# Shaping a minibinder for a bacterial NifU family protein

The target is a bacterial protein of the NifU family, a group associated with iron–sulfur cluster assembly.

Target sequence: MRLQQNNKGEKMTETLKITAMPTPNPNTIKFLLDIRFLEKGSIDFNIEEKAKGSALPEALFNVDGIEGVMIGINFVSITKADSAGWEKVLEPASDIIKDLCSSDKELFDPALKEKAETTSSEDNDVIRKIKDVLDNEIRPAIAMDGGDCEFISYEDAILTLRMQGACSNCPSSVMTLKMGIENRLREEVPDLKEVVQV

Starting binder, 80 residues: MKKYKNVLKVEPIKSKDMPPEMRELYLKAKKVMKKSPAEYKKLWKKMLEIYKKNGGEGNLAIDPADDAIIIIQMIEKPVN

The site on the target includes a strand carrying I18 and P22, a proline-rich loop with P24 and P26, and a stretch from K80 through G85. That stretch leads into a helix bearing W86, E87, L90, S94 and K98.

The starting binder meets this helix with its first strand and with I72, while its own helices lie against the target's prolines. Binder D63 forms a salt bridge with target K80 and a hydrogen bond to the backbone of target W86. All structures and binding effects described here come from computational prediction, not from experiments.

Each design makes substitutions in the working design, the best binder so far, which at first is the starting sequence.

## The binder's strands and the loop between them

Design 1 combines N6D, K41V and D66R and is predicted to bind far more weakly. In the working design, the backbone of N6 hydrogen-bonds to target K98, K41 rests on target P24, and D66 sits near the like-charged target E87. The variant cannot be placed reliably on the target, so its contacts are unknown and no one substitution can be blamed.

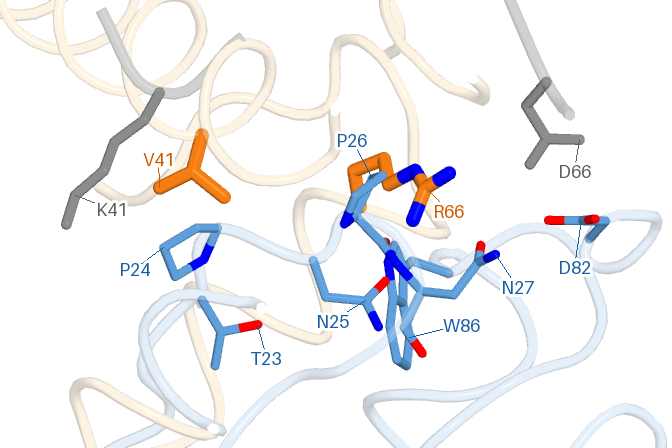
D66R and K41V are laid onto the earlier pose near target P24, P26, D82 and W86, with old side chains gray, new ones orange and target residues blue. Dashes in these pictures mark polar contacts in a single prediction; the text follows the consensus of the predictions, so the two can differ.

With N6W, D63E and I72K in design 2, predicted affinity falls steeply. No dependable complex emerges. Glutamate may be too long to keep the bonds of D63 to target K80 and W86, and lysine would put a charge against the nonpolar target L90, but neither effect can be separated from that of the bulky tryptophan.

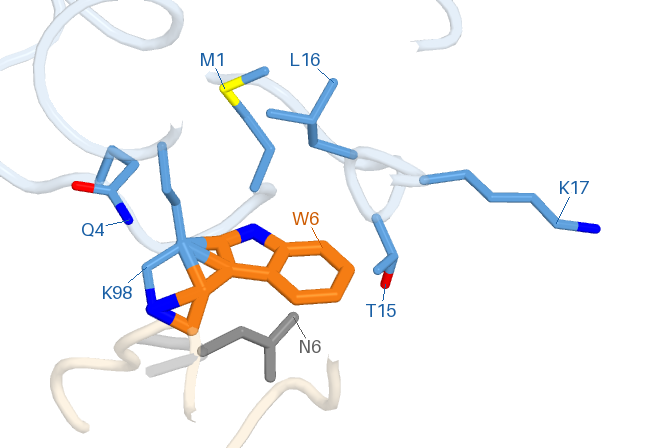
N6W is shown with target T15, L16, K17 and K98.

Design 3, carrying P37R, A61F and I70V, is a much poorer predicted binder. Originally, P37 in the second helix has no steady partner, I70 grazes target W86 and L90, and the small A61 fits against target P22. Phenylalanine might crowd that proline, though the variant's placement is too uncertain to tell.

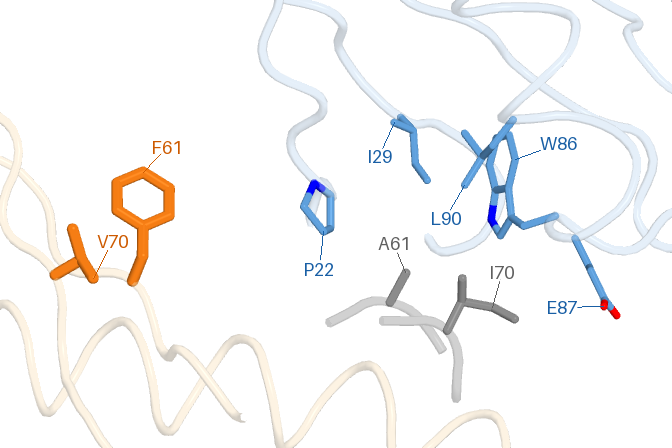
A61F and I70V are overlaid on the earlier pose beside target P22, I29, W86 and L90.

Design 4 makes the single substitution N59S, which is predicted to diminish binding. Asparagine and serine both touch target P22 from the binder's second strand, so the contacts do not explain the loss.

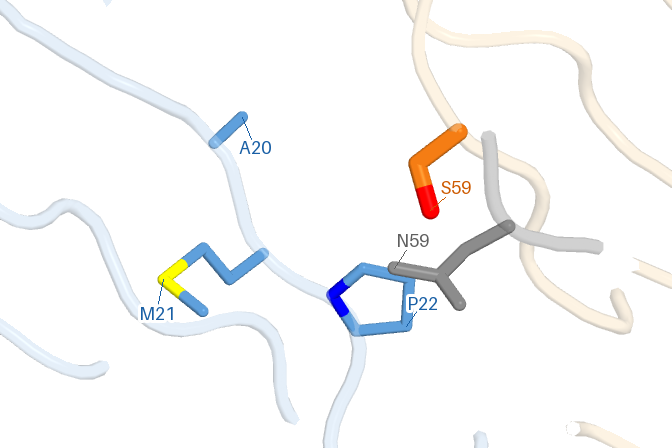
N59S is shown next to target A20, M21 and P22.

A65E, alone in design 5, makes predicted affinity fall sharply. The alanine sits in a binder loop against target S83, whereas the glutamate variant finds no convincing binding position. A larger, acidic side chain probably lacks room here or is repelled by nearby target D82.

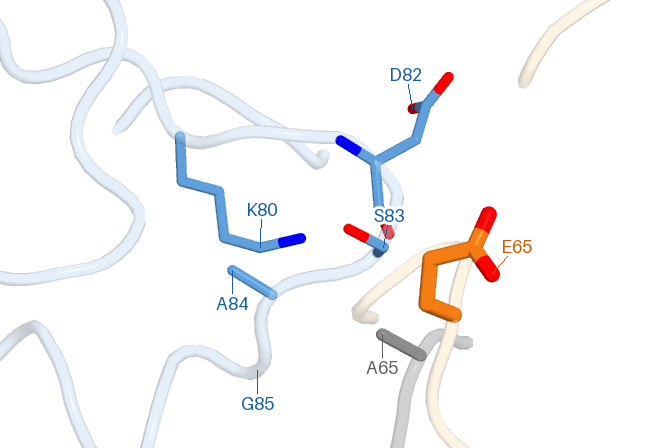
A65E is laid onto the earlier pose near target K80, D82 and S83.

Design 6 introduces L8H, V10K and M74I and is predicted to bind much more weakly. In the working design, L8 and V10 cover target L90, and M74 meets target I18. The variant gives no trustworthy structure, but polar and charged replacements plausibly spoil the hydrophobic patch around target L90.

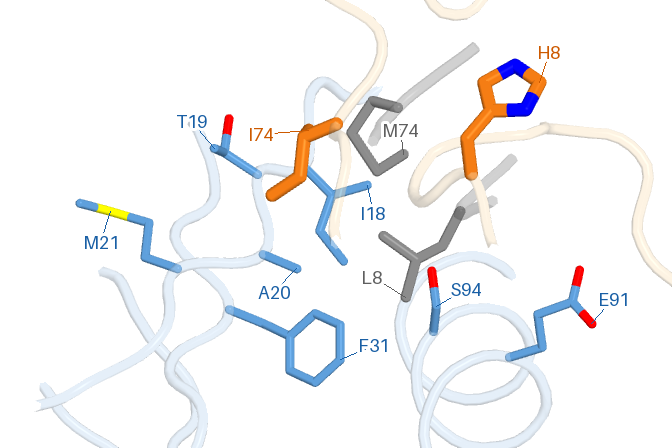
M74I and L8H are overlaid on the earlier pose with target I18, A20, F31 and S94.

L8Y, K35G and L60V in design 7 leave predicted affinity about unchanged. Tyrosine keeps leucine's contacts with target L90 and S94, reaches target I18, T19 and A20, and hydrogen-bonds to that strand's backbone. The backbone of G35 bonds to target S172, while position 60 still only skims target P22. The binder shifts, gaining contacts with target E87, P26 and W86 but losing the one between M74 and target I18. Added contacts need not improve a design, and these substitutions are not kept.

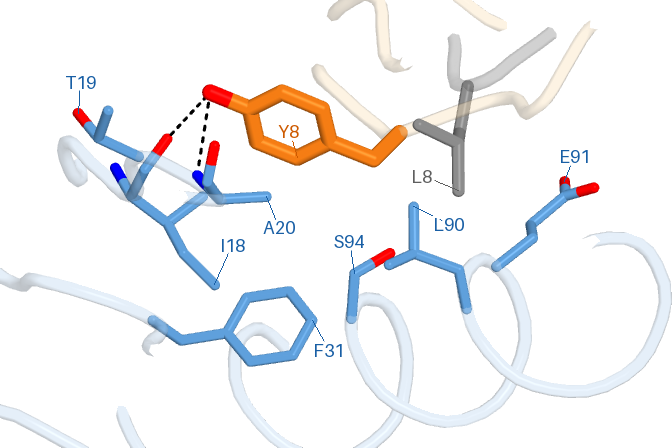
L8Y is shown among target I18, T19, A20, L90 and S94.

## The proline-rich loop and the edges of the site

Design 8 carries only Y40E and is a far poorer predicted binder. From the second helix, Y40 lies against target P24 and P26, a pairing that suits an aromatic ring. With glutamate, the binder has no reliable placement, which suggests that a negative charge suits this nonpolar surface badly.

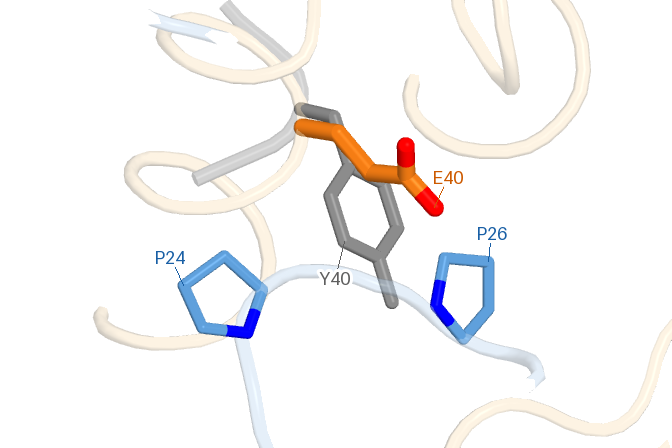
Y40E is laid onto the earlier pose beside target P24 and P26.

In design 9, D66S is predicted to boost binding. The loop aspartate sits close to target E87, whereas serine has no steady contact, so the likely benefit is relief of charge repulsion. The binder also shifts: Y4 makes backbone hydrogen bonds with target M12 and E14, K5 meets target E14, and K41 leaves target P24. Design 1 removes the same negative charge, but with a bulky arginine and other substitutions that may mask any benefit. Design 9 becomes the working design.

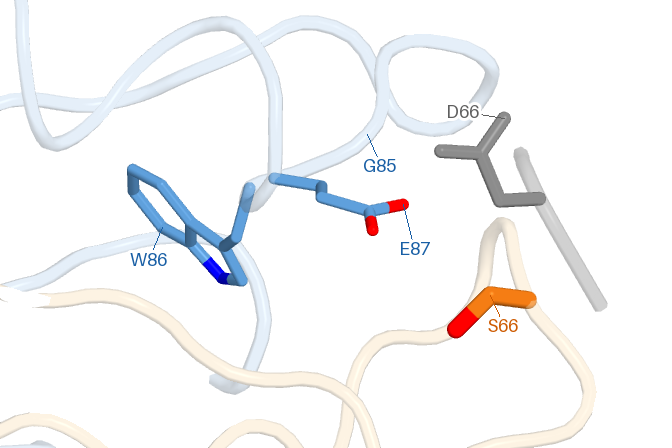
D66S is shown with target G85, W86 and E87.

Design 10 adds K5T, V7A, K9Q and Y40S, and predicted affinity holds roughly level. The pose moves, with T5 touching target T15 and hydrogen-bonding to target L16. Binder M1 and K3 now bond to target E14 in place of Y4 and N6. A7 and Q9 only brush the target helix, and S40 gives up tyrosine's contact with target P24. The ring is thus dispensable in this setting, perhaps because the new backbone pairing compensates. Design 9 remains the working design.

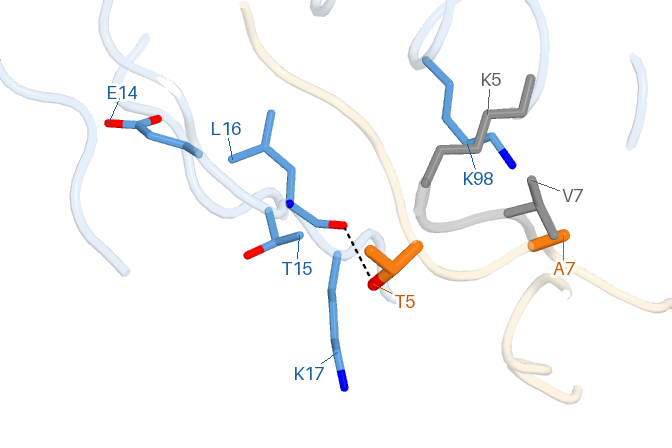
K5T and V7A are shown near target E14, T15, L16 and K98.

## The hydrophobic centre and its surroundings

Design 11, with K35E, K41M and I72M, is predicted to bind more tightly. Where I72 reaches only target L90, the longer, flexible methionine also reaches target A20 and I29. M41 trades lysine's salt bridge with target D145 for contact with target P24, and position 35 loses a backbone bond to target S172. Elsewhere, V10 engages target E91 and I70 settles on target W86, while N59 and A61 leave target P22 and Y4 loses its bond to target E14. Better filling of the nonpolar centre is a plausible cause, though I72M is not tested alone. All three substitutions enter the working design.

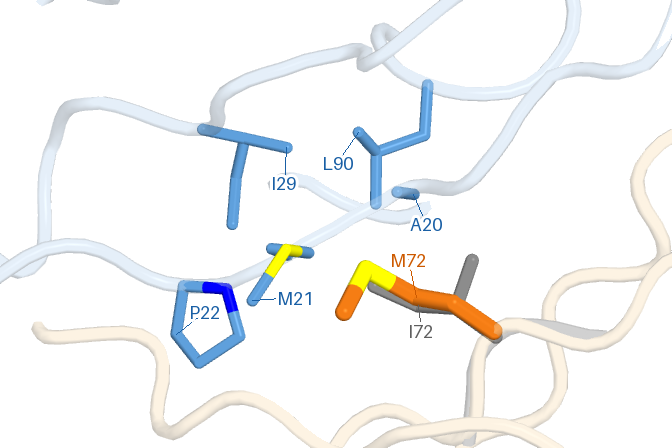
I72M is shown with target A20, I29 and L90, with the old binder laid onto the new pose.

Design 12 makes N6P, M72I and Q73E, and predicted affinity falls. Back as isoleucine, residue 72 loses target A20 and I29, and the recent contacts of V10 and I70 disappear too. Proline touches target T15 and K98 but lacks the backbone bond of N6, while E73 has no steady partner. The result fits a useful role for M72, although proline could also disturb the first strand.

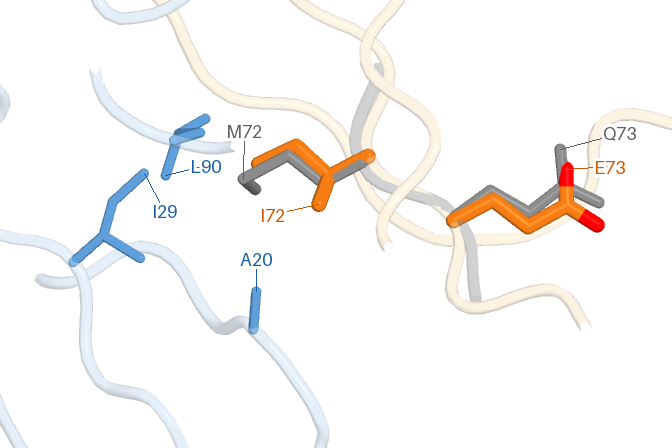
M72I and Q73E appear near target A20, I29 and L90, with the old binder overlaid on the new pose.

Y4R, M33V and Y40K make design 13 a poorer predicted binder. R4 gains a backbone bond to target T15, and V33 keeps methionine's contact with target P26. K40 replaces tyrosine's packing with hydrogen bonds to the backbone of target T23 and P24. As the binder shifts, K34 loses its salt bridge with target D82 and P64 leaves target N27. The new bonds apparently do not make up for what is lost.

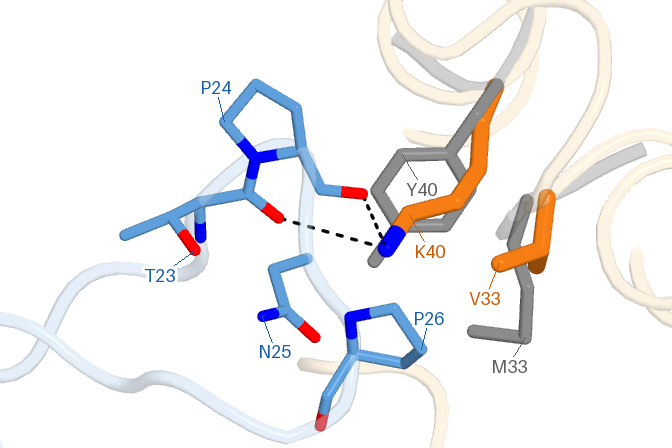
Y40K and M33V appear beside target T23 through P26, with the old binder laid onto the new pose.

Design 14, N6Q, is predicted to bind about as tightly as the working design. Both residues bond to target K98 through their own backbone, which probably explains why a slightly longer side chain matters little. Design 11 stays in place.

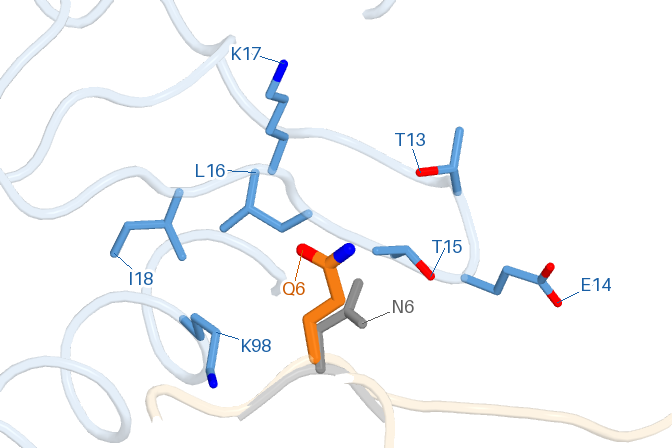
N6Q is shown with target T15, L16, K17 and K98.

Together, K2P, M33S, P37G and L60I in design 15 are predicted to boost binding. P2 meets target M12, where lysine has no steady contact, and S33 stays against target P26. Positions 37 and 60 still only graze target P24 and P22, respectively. I62 gains contact with target P26 and D63 with target G85, while L8 leaves target A20, P64 leaves target N27, and the K34 salt bridge is lost. Smaller residues may let the binder settle around the proline-rich loop, but no single substitution can take the credit. All four are kept.

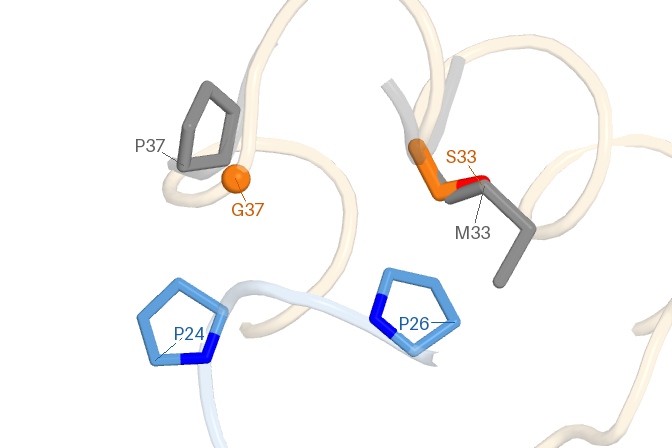
M33S and P37G are shown near target P24 and P26, with the old binder overlaid on the new pose.

## The whole interface

Design 15 is the best overall and a far better predicted binder than the start. It carries K2P, M33S, K35E, P37G, K41M, L60I, D66S and I72M.

Final sequence: MPKYKNVLKVEPIKSKDMPPEMRELYLKAKKVSKESGAEYMKLWKKMLEIYKKNGGEGNIAIDPASDAIIIMQMIEKPVN

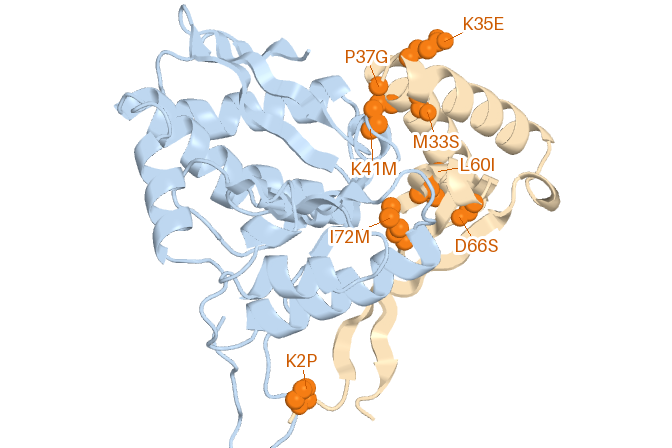
The final complex shows the target in pale blue and the binder in pale orange, with side chains that differ from the start as orange spheres.

The predictions favor a nonpolar centre. Binder L8, V10 and M72 surround target L90, with the methionine extending to target A20 and I29, while I70 and M74 cover target W86 and I18. The target's prolines are met mostly by aromatic or nonpolar side chains: W44 on P22, Y40 and M41 on P24, and I62 and P64 on P26, alongside the small S33.

Among polar positions, the favored design keeps D63 paired with target K80 and the W86 backbone. Asparagine, which finally bonds to the backbone of target A20, is preferred to serine at binder position 59, while position 6 accepts asparagine or glutamine.

The clearest lessons come from single substitutions: the predictions favor small, neutral residues at binder positions 65 and 66, and disfavor acidic ones at 40, 65 and 66. More tentatively, since the evidence comes from combined substitutions, they argue against lysine facing target L90 and a bulky ring at binder position 61.